The binder covers a mostly helical surface of a Caulobacter VapC family toxin, part of a type II toxin-antitoxin system. Leucine and methionine side chains lie here among glutamines, acidic residues and loops with exposed backbone.

Target sequence: MRLLIDTHVLIWSLTDQAKLSPAVAGAMLDLNNEIFVSAVSIYEVLYKRLRARGTSLERMPVDLEKVVQDQGLSWLPILPGDCAAAAALPDHHRDPWDRILVAQAKRGDLLLATVDEEVRAYDVPILW

The starting design is a helical minibinder of 63 residues: MDEAFVAAVRIAQHLRHRPSLSTREAWLRELQFLERKYRNDPDKRDQALYLIEKARAAIAEAQ

Backbone model:
């Protein structure tokens, strides 16, 4: 399968794998699956790391881009069309980070790994 | 702890790119080190061994 992991899944896969569902953890361990990370998740993590001292984000590496690449995960760039599609989404979920992830998952025909049930309203396949 | 999971994910995802024999040998040494590290930790040993064996199986299957 081709799986886009959300920002929480990225963080937990590096810091607290017990918080991953068995389905998501199993998918990431399967060599037949391609695991994607959005450029938007790098921005969200690094932005929040500067503001969230004393959390699991404090343990995140400073060069998260290199860490993701060293993990063999595939980058998913943000295209202008992803931003336009995210802005046009119905108001089921207001988080701008997650709206971009939904748009990218739809463009790429990707499963979205997320614990957030609210994103199911966007008719995107979910893994959890 | 999570270092066994991180290593297992890294190995599985890089196997898609047909790594060299020396790279696979280095991963097997890393897995052996992790197994030894957790061998005497009763709280983490079973989970670490599960992850290590999944990574070993993936290396063997990808040959």
């Amino acid at each position: 399968m081709r799986l886009l992991i959300d920002t929480h899944v990225l963080i937990w896969s590096l810091t607290d794998q017990a918080k991953l569902s068995p389905a998501v953890a199993g998918a990431m361990l399967d060599l037949n699956n391609e695991i994607f990370v959005s450029a938007v998740s790098i921005y969200e993590v690094l932005y929040k790391r500067l503001r969230a001292r004393g959390t699991s984000l404090e343990r995140m590496p400073v060069d998260l881009e290199k860490v993701v690449q060293d993990q063999g995960l595939s980058w998913l760039p943000i295209l202008p069309g992803d931003c336009a599609a995210a802005a046009a989404l119905p108001d089921h979920h207001r988080d701008p980070w997650d709206r971009i992830l939904v748009a990218q998952a739809k463009r790429g025909d990707l499963l979205l790994a997320t614990v957030d049930e609210e994103v199911r309203a966007y008719d995107v396949p979910i893994l959890w | 702890m999570d270092e066994a999971f991180v290593a297992a994910v890294r190995i599985a995802q890089h196997l898609r790119h047909r790594p060299s024999l020396s790279t696979r040998e280095a991963w097997l040494r890393e897995l052996q080190f992790l197994e030894r590290k957790y061998r005497n930790d009763p709280d983490k040993r079973d989970q670490a061994l599960y992850l290590i064996e999944k990574a070993r199986a993936a290396i063997a299957e990808a040959q």

Nothing here is measured: the structures are computed, and each effect on binding is a judgement drawn from the modelled interface. Each candidate is built on the incumbent, the best design so far, and compared with it. Replacements are always in the binder.

V9E changes a valine in helix 1 that rests against target M28 and L29. Predicted affinity is far lower, and the starting design stays. The candidate cannot be placed reliably on the target, probably because a charged carboxylate is costly to bury against these nonpolar side chains.

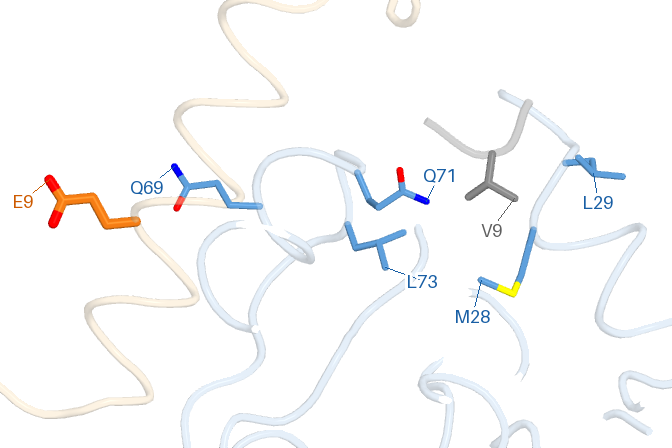
V9E laid onto the earlier pose near target M28 and L29, with the old side chain gray, the new one orange and target residues blue. Only one of the repeated predictions is pictured each time, with dashes for its possible hydrogen bonds; the discussion ignores those that don't recur across predictions.

K54L replaces a helix 3 lysine that lies against target L29. The candidate is dropped, with much lower predicted affinity. The leucine meets target L31 instead, while binder A12 loses that contact. This rearrangement may be unfavorable, but the contacts do not explain so large a loss.

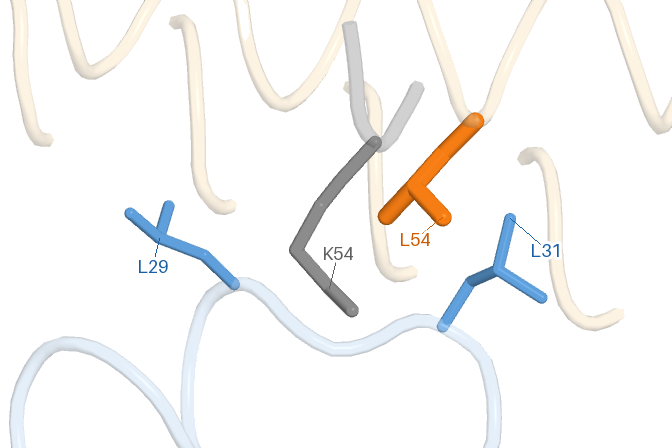
K54L with target L29 and L31, the old binder laid onto the new pose.

V6I/D43R alters a helix 1 valine that touches target L14 and has a backbone hydrogen bond to target Q71, along with a helix 3 aspartate that has no steady partner. Predicted affinity is higher, and this candidate becomes the incumbent. I6 keeps the L14 contact without the hydrogen bond, and R43 reaches target Q17. Binder M1 and D2 also gain contacts with target L14. Added nonpolar bulk and less negative charge near an acidic surface could both help, but their effects cannot be separated.

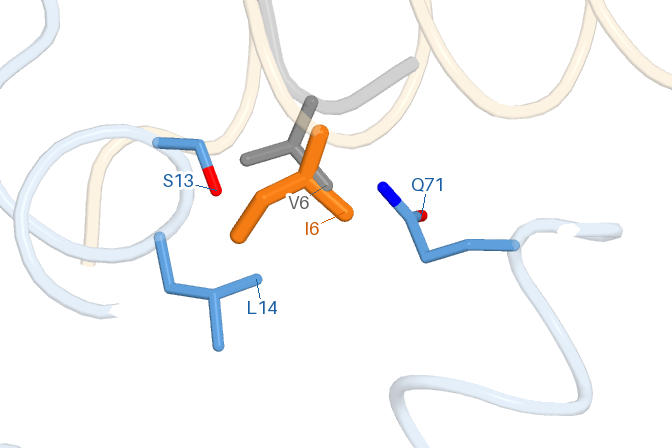
V6I with target S13, L14 and Q71.

R16K exchanges a helix 1 arginine that contacts target L31, N33 and E34, with a hydrogen bond to the N33 backbone and a salt bridge to E34. The result is higher predicted affinity, so K16 is carried forward. Lysine retains the L31 contact and the backbone bond. The salt bridge appears dispensable, though the contacts leave the gain unexplained.

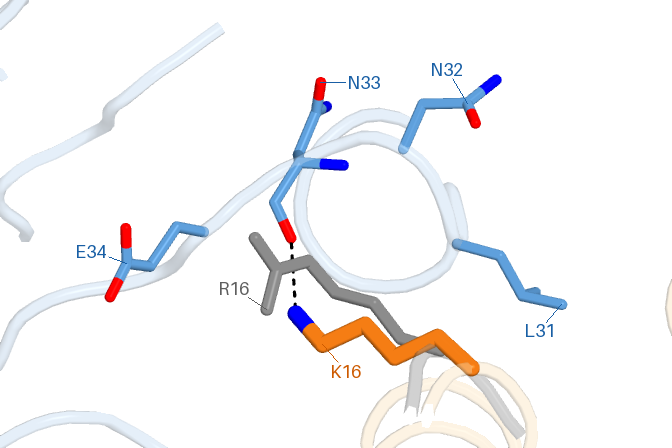
R16K beside target L31, N33 and E34.

A58L enlarges a helix 3 alanine that makes no lasting contact with the target. Predicted affinity rises, and L58 joins the incumbent. The leucine only grazes target L31, perhaps adding a little nonpolar cover at the edge of the interface.

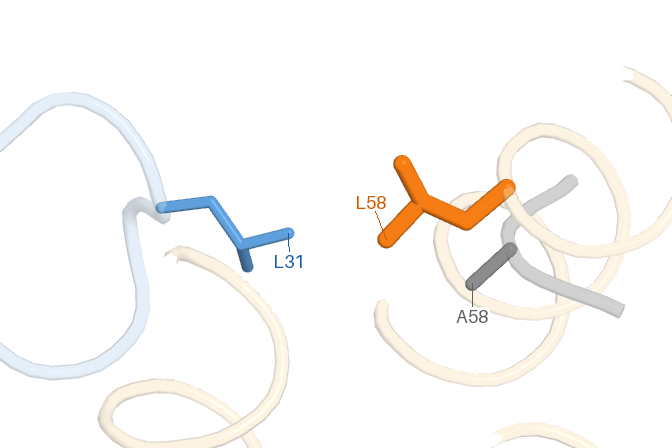
A58L and target L31.

K54R replaces a lysine that now just brushes target L31. Predicted affinity is essentially unchanged, and K54 stays. Arginine makes the same faint contact. Given the result with leucine, this position may prefer a long, charged side chain.

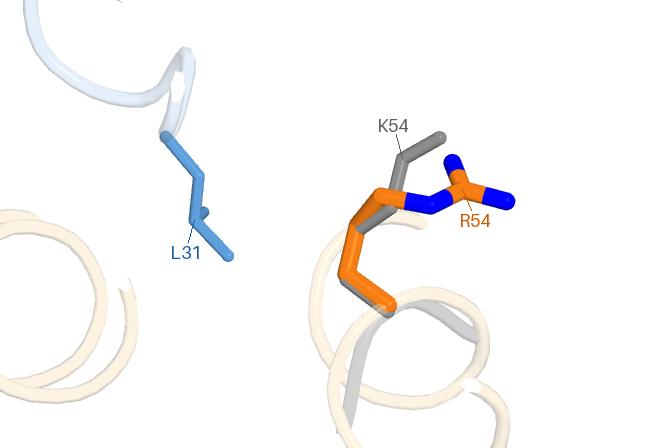
K54R next to target L31.

D2W/R43N changes the arginine lying against target Q17 and an aspartate in the binder's N-terminal loop. That aspartate touches target T15 and Q17, hydrogen bonds to the backbones of target L14 and Q17, and sits near the like charge of target D16. Predicted affinity falls sharply, and neither replacement is kept. W2 finds no steady partner, and N43 hardly reaches Q17. Loss of the loop's anchoring is a plausible cause, although either replacement could contribute.

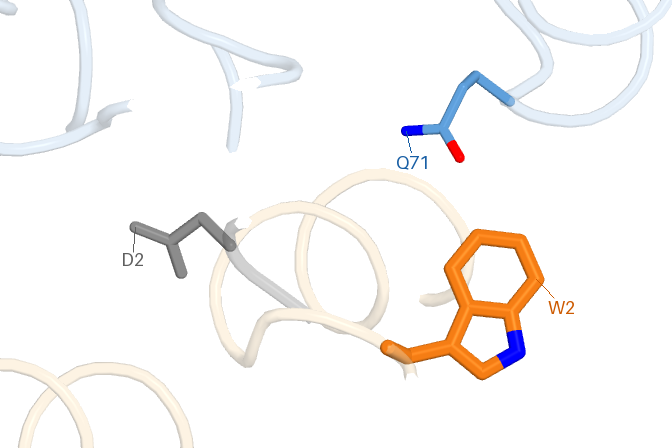
D2W with target Q71, the old binder laid onto the new pose.

M1Q/K44T replaces the methionine resting on target L14 and P61 and a helix 3 lysine that skims target Q17. The pair gives far lower predicted affinity and is discarded. Q1 only brushes Q17, T44 has no stable contact, and binder D2 loses its backbone bond to target L14. A loosened N-terminus may be responsible, but M1Q is not tested alone.

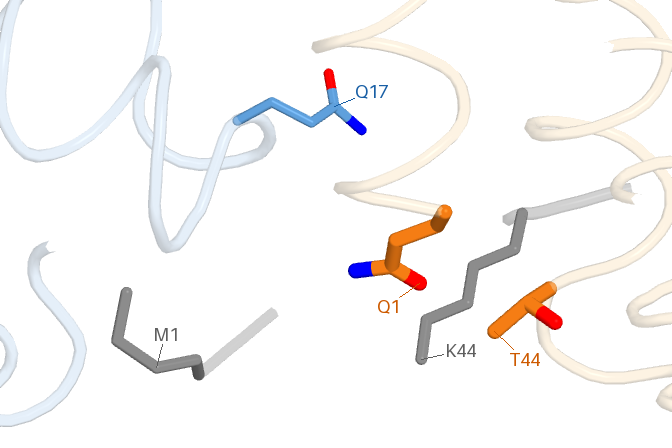
M1Q/K44T with target Q17, the old binder laid onto the new pose.

L51Y puts an aromatic ring in place of a helix 3 leucine in light contact with target L29 and L31. Predicted affinity is lower, so the incumbent stands. The tyrosine touches target L29 and hydrogen bonds to target Q17, but binder M1 loses its contacts and D2 its bond to target L14. The larger ring may shift the binder, costing more at the N-terminus than it gains locally.

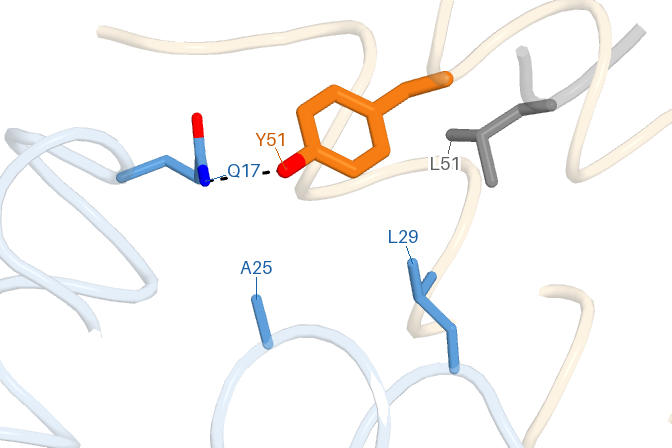
L51Y with target Q17, A25 and L29, the old binder laid onto the new pose.

Q13N shortens a helix 1 glutamine that hydrogen bonds to the backbone of target M28 and lies against target G72 and L73. Predicted affinity holds about level, and Q13 is retained. Asparagine still touches G72 and bonds to the backbone of target Q71 instead, so one backbone partner seems able to substitute for another.

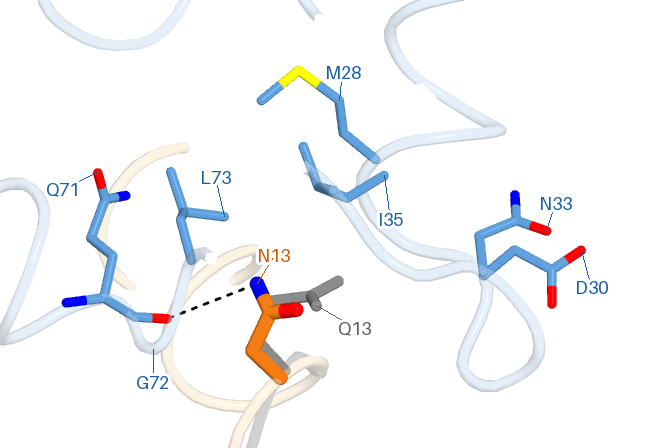
Q13N among target M28, Q71, G72 and L73.

D2H replaces the aspartate that bonds to the backbones of target L14 and Q17 near the acidic target D16. With lower predicted affinity, the candidate is set aside. Histidine contacts target T15 and D16 and bonds to the T15 backbone, while the original bonds disappear and binder M1 leaves L14. Those interactions apparently outweigh any relief from charge repulsion.

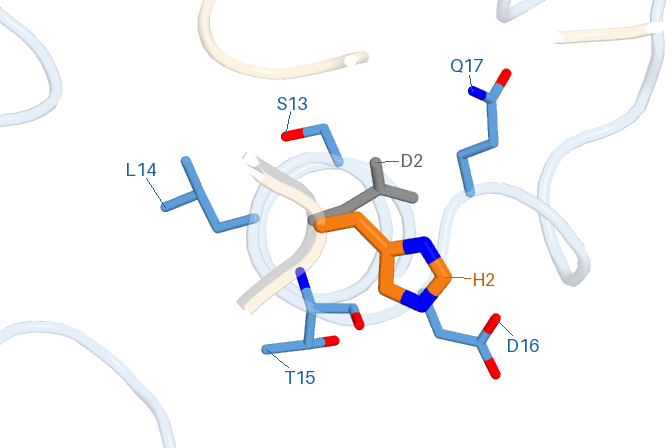
D2H alongside target L14, T15, D16 and Q17.

V9P/R10Y changes neighbors in helix 1: the valine on target M28 and L29, and an arginine against target Q71. Predicted affinity is much lower, leaving the incumbent in place. No dependable binding arrangement emerges. Proline lacks the backbone NH that a helix uses and may distort this one, though the tyrosine could also play a part.

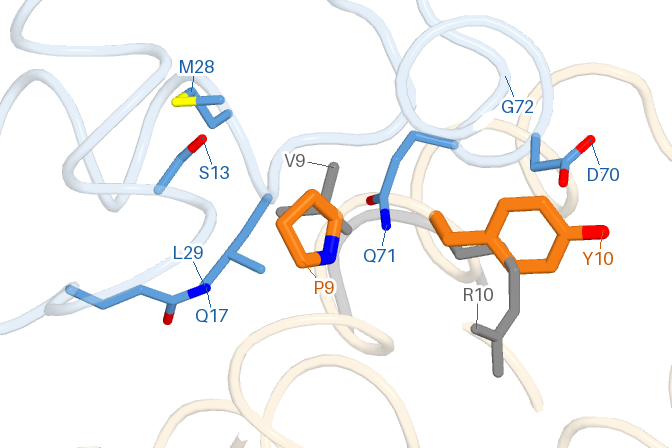
V9P/R10Y with target M28, L29, D70 and Q71.

F5L replaces a helix 1 phenylalanine nestled among target S13, Q17, L20, A25, M28 and L29. A large drop in predicted affinity follows, and F5 stays. Leucine still reaches S13, Q17 and L29 but loses L20, A25 and M28, which suggests that it leaves the nonpolar part of the pocket underfilled.

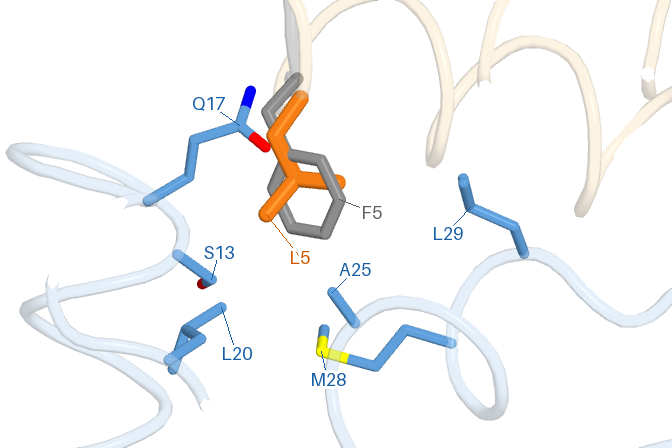
F5L amid target S13, Q17, L20, A25, M28 and L29.

A12I/L51I alters a helix 1 alanine sitting on target L29 and the leucine that grazes target L29 and L31. Predicted affinity is far lower, and both replacements are dropped. I12 spreads over target L29, D30 and L31, while I51 lightly meets target Q17 and L29. As with L51Y, binder M1 and D2 lose their hold on target L14. Extra bulk at 12 or altered branching at 51 could be displacing the binder.

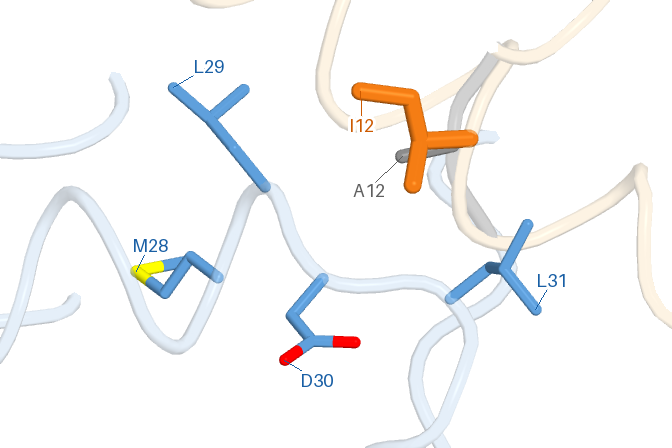
A12I near target L29, D30 and L31.

R10H replaces the arginine lying against target Q71. There is no appreciable change in predicted affinity, and the incumbent keeps R10. Histidine hydrogen bonds to the backbone of target D70, which may compensate for the lost contact.

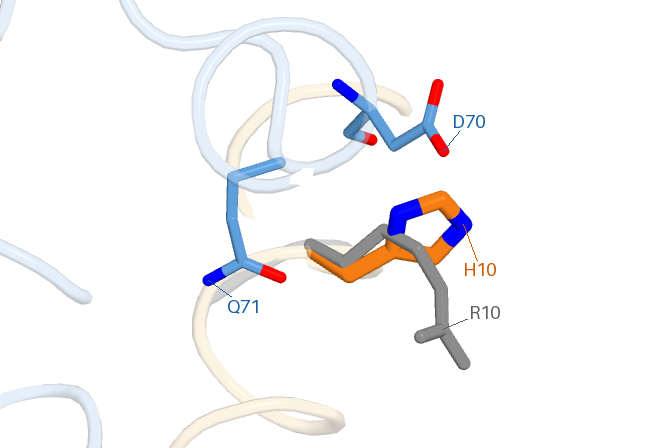
R10H with target D70 and Q71.

K16L/Y50K changes the lysine that touches target L31 and bonds to the backbone of target N33, plus a helix 3 tyrosine that skims target L29 and D30. Predicted affinity comes out far lower, and the candidate is not kept. Its position on the target is too uncertain to assign contacts. A leucine side chain cannot hydrogen bond, and lysine at 50 puts a charge near target L29, so either may be at fault.

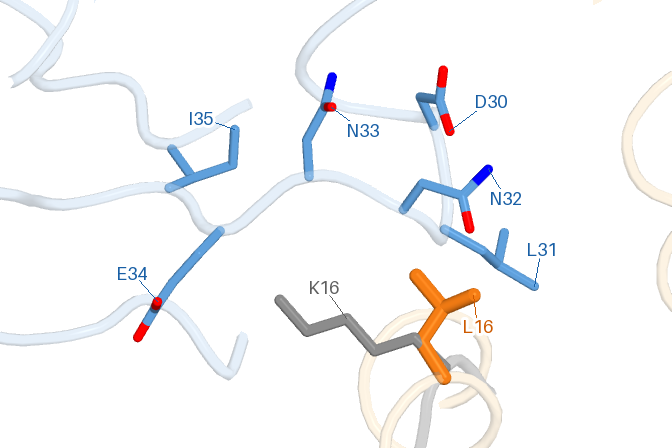
K16L laid onto the earlier pose beside target L31, N33 and E34.

The best design overall carries V6I/R16K/D43R/A58L. Its interface is modelled with confidence, and its predicted affinity is far higher than that of the starting design.

Final sequence: MDEAFIAAVRIAQHLKHRPSLSTREAWLRELQFLERKYRNDPRKRDQALYLIEKARALIAEAQ

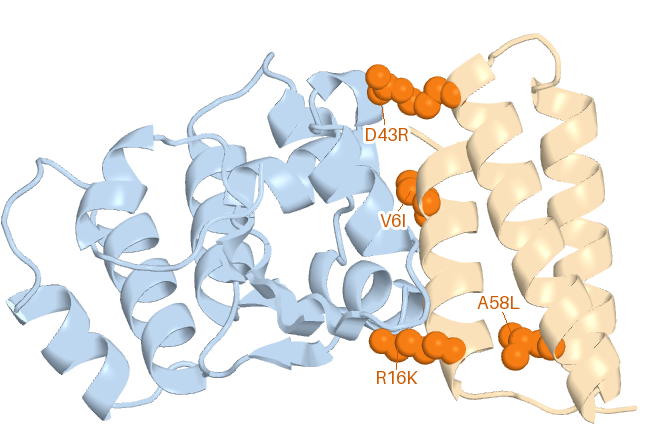
The whole final complex, with the target pale blue, the binder pale orange and the side chains of V6I/R16K/D43R/A58L as orange spheres.

The predictions favor a binder whose helix 1 supplies a close-fitting nonpolar core: a large aromatic at 5 for the pocket around target L20, A25 and M28, valine at 9 against target M28 and L29, and probably a small residue at 12. At the N-terminus they favor M1 against target L14 and P61, and D2 bonded to the target backbone despite the nearby like charge. I6 and R43 are favored as a pair, as is leucine at 58 on its own.

Around that core, the predictions favor polar side chains that can reach the target's edges and exposed backbone: lysine at 16, glutamine or asparagine at 13, and arginine or histidine at 10. Position 54 accepts lysine or arginine. They argue against negative charge at 9, and probably proline there, as well as a smaller side chain at 5, aromatic rings at 2, tyrosine at 51 and leucine at 54. New contacts elsewhere are not predicted to repay the loss of the N-terminal hold on target L14.